A binder to the putative disulfide oxidoreductase YuzD of Bacillus subtilis faced a chemically mixed site, built largely from loops and helices. Aromatic rings and prolines lay beside charged side chains and exposed backbone, so nonpolar surface had to be covered without depriving polar groups of partners.

The target sequence was: MMKPVMLSVYGAENVCASCVNMPTAKDTYEWLEAALKRKYPNQPFEMQYIDIHEPPDNEHAKELAEKIRNDEYFYPLVLVEDKIVGEGNPKLKDVYEEMEKHGYTENR

The starting nanobody was: QWQLVESGGGLVQAGGSLRLSCTASGFDIDIYFMGWYRQTAGNEREWVAFINFDEYTEYADSVKGRFTISRDNAKNTVYLQMNSLKPEDTAVYYCAASDGSSRNKVHWGQGTPVTVSS

Structure prediction before any mutation:
Amino acid sequence: MMKPVMLSVYGAENVCASCVNMPTAKDTYEWLEAALKRKYPNQPFEMQYIDIHEPPDNEHAKELAEKIRNDEYFYPLVLVEDKIVGEGNPKLKDVYEEMEKHGYTENR
Amino acid sequence: QWQLVESGGGLVQAGGSLRLSCTASGFDIDIYFMGWYRQTAGNEREWVAFINFDEYTEYADSVKGRFTISRDNAKNTVYLQMNSLKPEDTAVYYCAASDGSSRNKVHWGQGTPVTVSS
């Protein structure tokens, strides 16, 4: 039985006075989920959104959230398992390539 | 040099249609969020339509059902099809591109004027 891959999107609320109706990191999470469900409709995967100010209680998430808060990365930061595949708007080709390294294949 | 150039604006009678184009040079739009905004004199820019890095679109309530945003990544171009135009649609229309990151950069075109007469 194949173990579902975990995708993570790190983000925060973007506070920008001149940014009118620009997407949020949460929007990127939702749109990425929809795109992956269309690409791999019969192969389950898991997703989580991680607020960089309230990361879950594990060392990897806490360390990465701190790096983002310290501007070492820009959010939204997109991971497949532990590998960063996107910084900001994800390039779907790169996300798909990493998913396929984990055994995902486009059905029909 | 990054540029966004709008075209297709002009004068049209109420009930008519126009198709705006926004062509990018110096960067590929395929990884960008693309949007259309409009502005009348003395007012802030108003969001009109948005298309994400995939196929998701959203519209302002005032244009929903009348306007359609689309993209042609091969031509590096975004379109706004405007149907059933009303005098209140009169504005300068701007194309915008954002990479969606916390860098908070938005690239704007110079605008194309649209006038809808009654």

All structures and binding outcomes described here were computed from models of the complex, and none was measured. Each variant was compared with the working design, the best up to that round. Residues are numbered sequentially along each chain, without an antibody numbering scheme, and all swaps were in the binder.

## Round 1: F33W/N52S

The double swap F33W/N52S, in CDR1 and CDR2, was predicted to be harmful and was set aside. The binder's Phe33 had rested against target Pro23, Trp31 and Asn89, and its Asn52 against the same tryptophan. The variant could not be placed reliably on the target, and neither swap could be blamed alone.

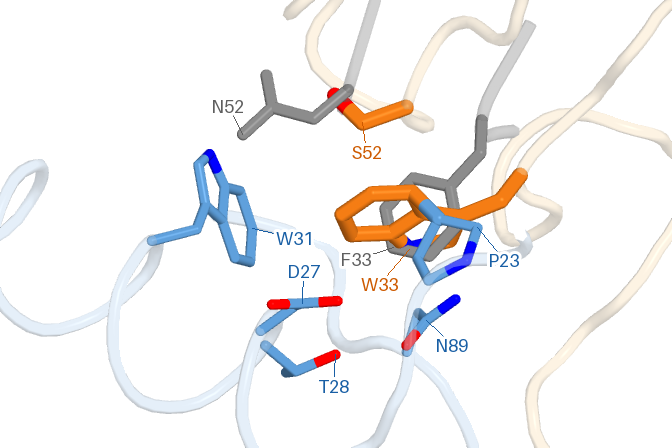
F33W/N52S beside target Pro23, Trp31 and Asn89, with old side chains in gray, new ones in orange and target residues in blue. Only one of the repeated predictions is pictured each time, with dashes for its possible hydrogen bonds; the discussion ignores those that don't recur across predictions.

## Round 2: F33W/G100A

With F33W/G100A the modelled interface improved, and both swaps entered the working design. Trp33 of the binder kept the contact with target Pro23 but exchanged Trp31 and Asn89 for Asp27. In CDR3, Gly100 had only grazed the target, whereas Ala100 also met Pro23. An indole and a methyl group may together have enclosed the proline better, although their contributions were not separated.

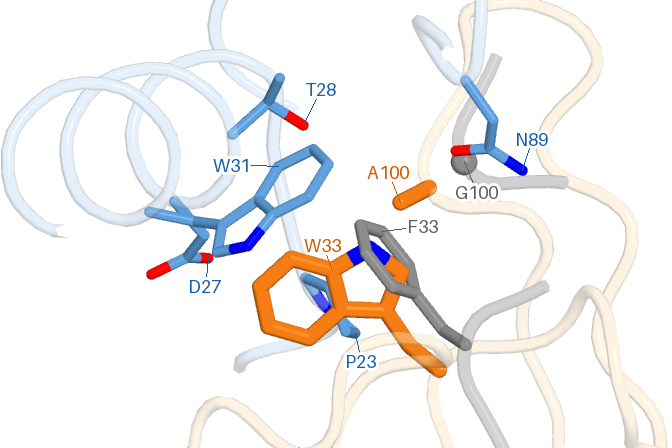
F33W/G100A with target Pro23, Asp27, Trp31 and Asn89.

## Round 3: F53Y

F53Y, in CDR2, left predicted affinity about the same and was not kept. Either ring lay against target Trp31 and Asn89, and the added hydroxyl found no steady hydrogen-bond partner.

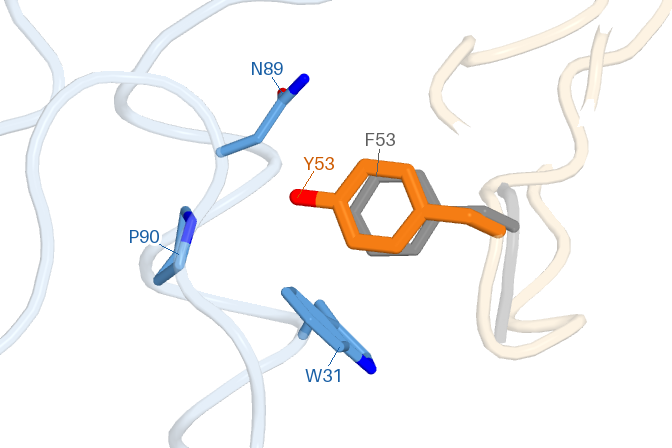
F53Y near target Trp31, Asn89 and Pro90.

## Round 4: S101V

By the model, the CDR3 swap S101V made binding far less likely, so serine stayed. It had lightly brushed target Tyr75, Pro76 and Gly88, whereas valine gave no dependable complex. This position may have been unable to accommodate a larger, nonpolar group.

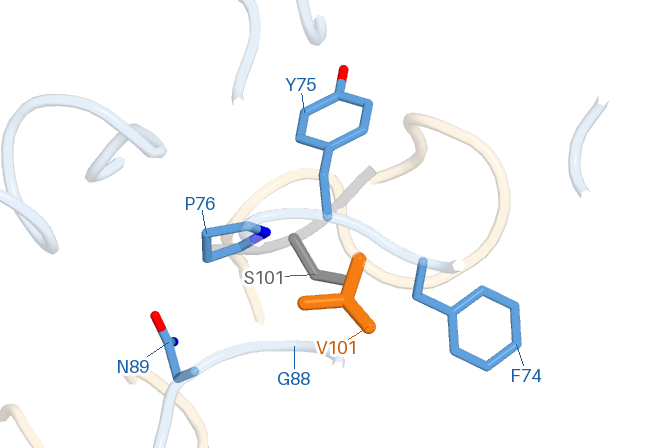
S101V with target Tyr75, Pro76 and Gly88.

## Round 5: D54E

Predicted affinity was higher with D54E, in CDR2, and the swap was carried forward. Both acids touched target Trp31 and Leu92, but glutamate traded a hydrogen bond with Trp31 for one with the Leu92 backbone, plausibly through the reach of its extra methylene. Elsewhere, binder Trp33 gained a hydrogen bond to target Thr28, and binder Glu58 no longer sat near the like charges of target Asp27 and Glu30.

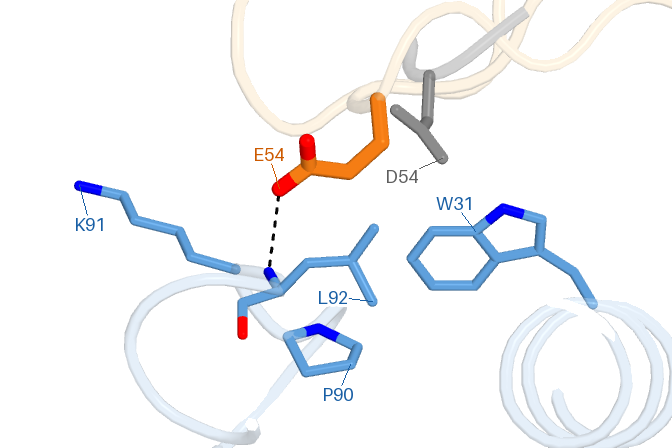
D54E beside target Trp31 and Leu92.

## Round 6: S102W

S102W, in CDR3, was far inferior by the score and was dropped. Ser102 had held the backbone of target Tyr75 through both its own backbone and its hydroxyl. Tryptophan still hydrogen-bonded to Tyr75 and reached target Asn14 and Val15, but the bonds to the target backbone were gone. The added surface apparently could not replace them.

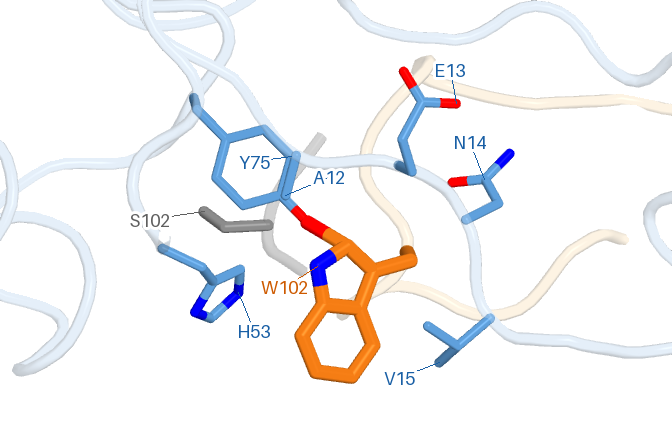
S102W near target Asn14, Val15 and Tyr75, with the old binder laid onto the new pose.

## Round 7: S101L

The modelled interface deteriorated sharply with S101L, which was rejected. Leucine settled against target Phe74, which serine had only skimmed, but the backbone hydrogen bonds from binder Asp99 to target Asn89 and from binder Ser102 to target Tyr75 were lost. Together with the valine result, this suggested that nonpolar bulk here disturbed the seating of CDR3.

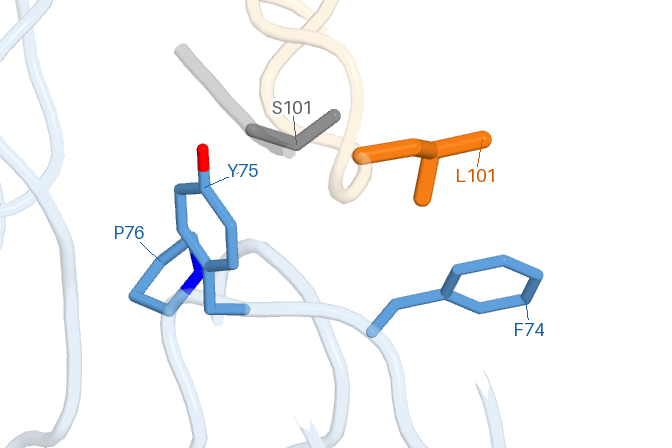
S101L with target Phe74, Tyr75 and Pro76.

## Round 8: S102R

S102R was predicted to be very harmful, and the working design stood. Arginine formed a salt bridge with target Asp71 and stayed in contact with Tyr75, yet, like tryptophan, it gave up serine's bonds to that residue's backbone. A close approach by a small side chain seemed to matter more than a new charge pair.

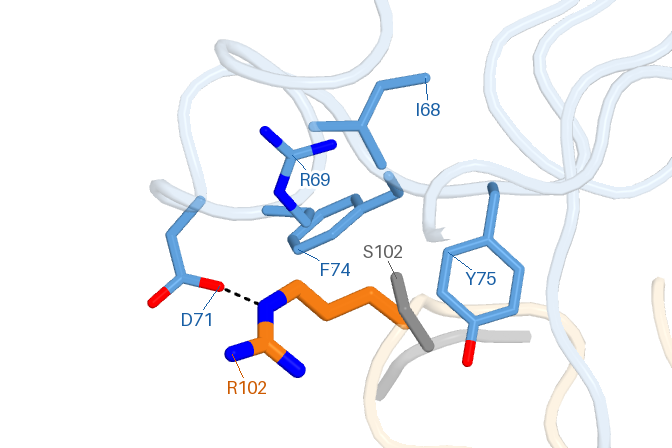
S102R beside target Asp71, Phe74 and Tyr75.

## Round 9: F53A

F53A was predicted to be harmless but offered no gain and was not adopted. Alanine lost the ring's contacts with target Trp31, Asn89 and Pro90. Meanwhile binder Trp33 reached target Trp31 and binder Tyr56 reached target Ala34, which may have compensated.

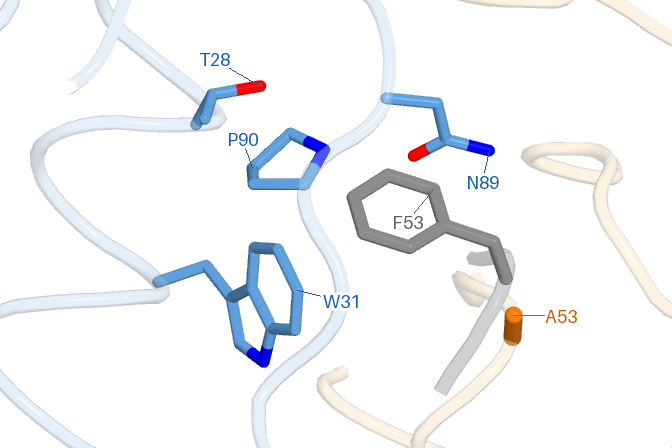
F53A with target Trp31, Asn89 and Pro90.

## Round 10: A100F

Predicted affinity was much lower after A100F, so alanine was retained. Where it had touched target Pro23 and Thr24, phenylalanine spread across Asn14, Cys19, Met22 and Pro23. Binder Trp33 lost target Asp27 and binder Phe50 lost target Met22, suggesting that the ring made room at its neighbours' expense.

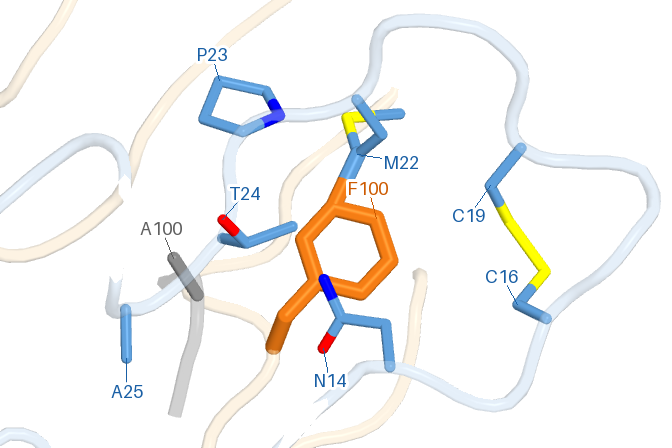
A100F among target Asn14, Cys19, Met22 and Pro23.

## Round 11: D99S

The CDR3 variant D99S was far less likely to bind, by the model, and was discarded. Its backbone hydrogen bond to target Asn89 survived, so the local contact did not explain the result. More distant contacts changed, including loss of the bond between binder Trp33 and target Thr28, and the aspartate may have helped to shape its own loop.

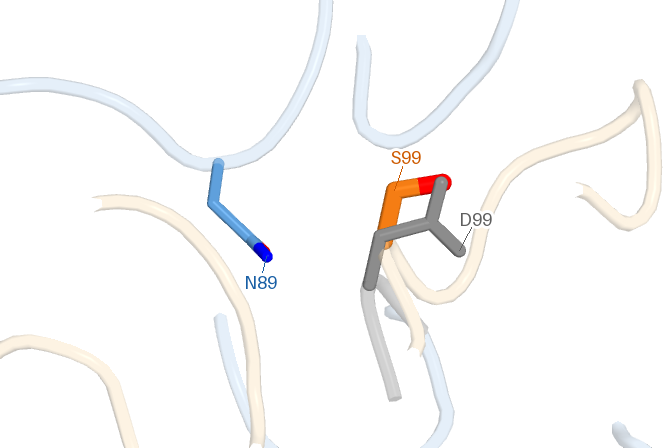
D99S beside target Asn89.

## Round 12: A100W

A100W proved far inferior by the score and was not kept. The new indole lay on target Pro23 and Asp27, the binder shifted, and its Trp33 lost those same residues. As with phenylalanine, a large ring appeared to crowd a space suited to a methyl group.

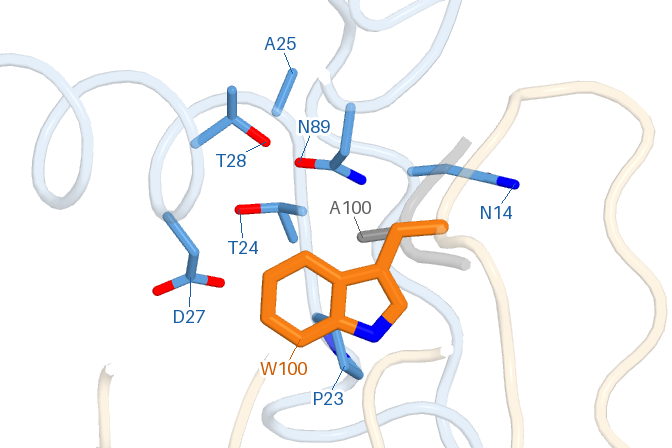
A100W with target Pro23, Thr24 and Asp27.

## Round 13: W33L

W33L lowered predicted affinity greatly, and tryptophan remained. It had covered target Pro23 and Asp27 and hydrogen-bonded to Thr28, whereas the leucine variant had no trustworthy placement. Since phenylalanine had also supported a complex, the missing feature was probably a broad aromatic face.

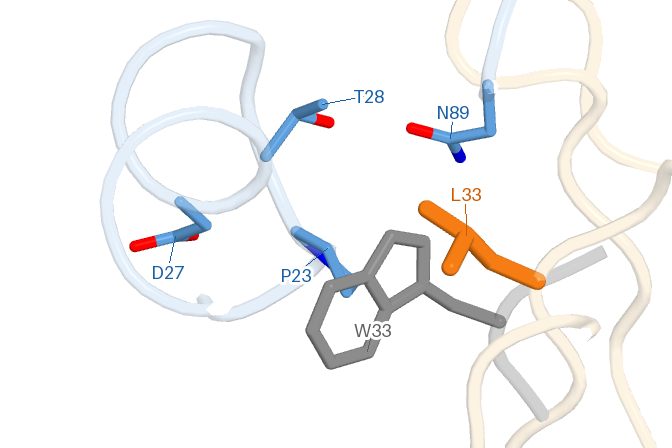
W33L near target Pro23, Asp27 and Thr28.

## Round 14: F53Y/N104D

Under F53Y/N104D the modelled interface deteriorated, and the pair was rejected. Binder Tyr53 kept the ring contacts and added a hydrogen bond to the backbone of target Pro90. In CDR3, Asn104 had made glancing contact with target Asn14, Cys16 and Cys19, while aspartate made none that persisted. A charge without a partner may have been costly, but this round alone could not apportion the loss.

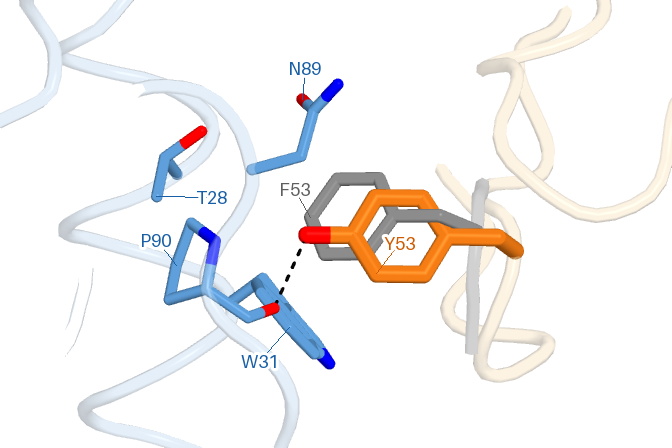
The F53Y swap of this pair, with target Trp31, Asn89 and Pro90.

## Round 15: F53Y

Made alone, F53Y was now predicted to be helpful and joined the working design. The ring stayed on target Trp31, Asn89 and Pro90 and again gained the hydrogen bond to the Pro90 backbone. That bond had been absent in round 3, before D54E, so the neighbouring glutamate may have helped position the hydroxyl. The comparison also implicated N104D in the previous loss.

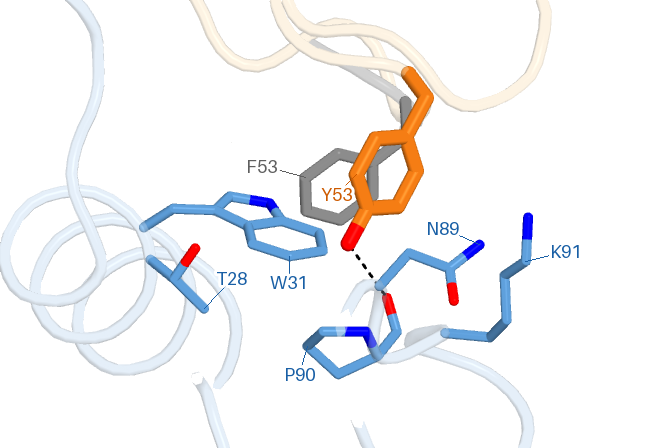
F53Y with target Trp31, Asn89, Pro90 and Lys91.

## Round 16: Y53M

By the score, Y53M was markedly inferior, so tyrosine stayed. Methionine still touched target Trp31 and Asn89 but lost both the packing and the hydrogen bond at Pro90, and binder Glu54 lost its bond to target Leu92. Alanine had been tolerated despite similar losses, so these contacts did not fully explain the penalty.

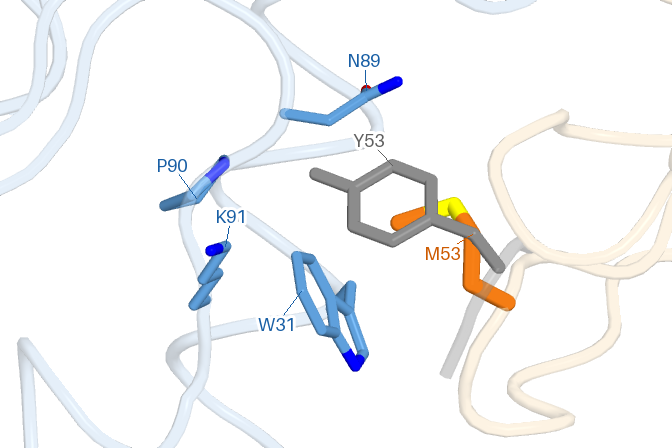
Y53M near target Trp31, Asn89 and Pro90.

## Round 17: I31D

I31D, in CDR1, made binding more likely by the model and was retained. Isoleucine had scarcely reached target Asn89 and Lys91, whereas aspartate formed a salt bridge with the lysine. With no other contacts changing, this charge pair was the probable source of the gain.

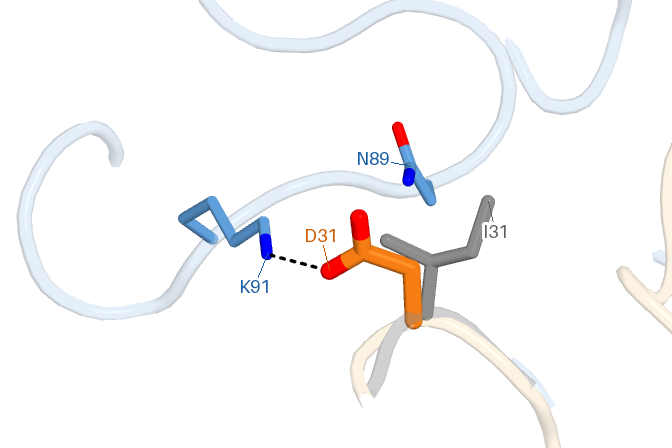
I31D beside target Asn89 and Lys91.

## The resulting design and the preferences of the site

The best design carried I31D/W33 in CDR1, Tyr53 and Glu54 in CDR2, and Ala100 in CDR3, or I31D/F33W/F53Y/D54E/G100A in full. It was far superior to the start by the score, and its interface was modelled with confidence.

Its sequence was: QWQLVESGGGLVQAGGSLRLSCTASGFDIDDYWMGWYRQTAGNEREWVAFINYEEYTEYADSVKGRFTISRDNAKNTVYLQMNSLKPEDTAVYYCAASDASSRNKVHWGQGTPVTVSS

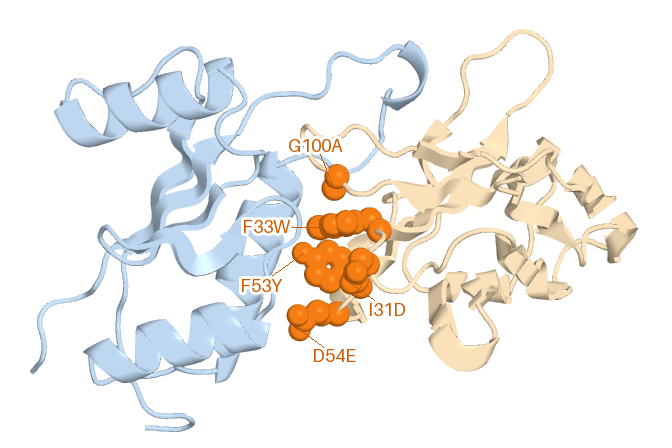
The final complex, with the target in pale blue, the binder in pale orange and side chains differing from the start as orange spheres.

The predictions favored a broad aromatic side chain at binder position 33 and a small one at 100, with tryptophan and alanine sharing target Pro23. Along the target's Pro90 to Leu92 stretch, they favored polar groups of suitable reach: binder Tyr53 and Glu54 bonded to backbone while resting on target Trp31, and binder Asp31 paired with target Lys91. In CDR3 they favored keeping Asp99, Ser101, Ser102 with its hold on the target Tyr75 backbone, and probably a neutral Asn104. They disfavored leucine at binder position 33, methionine at 53 and, most consistently, bulk at 100 to 102, where new contacts did not make up for those displaced.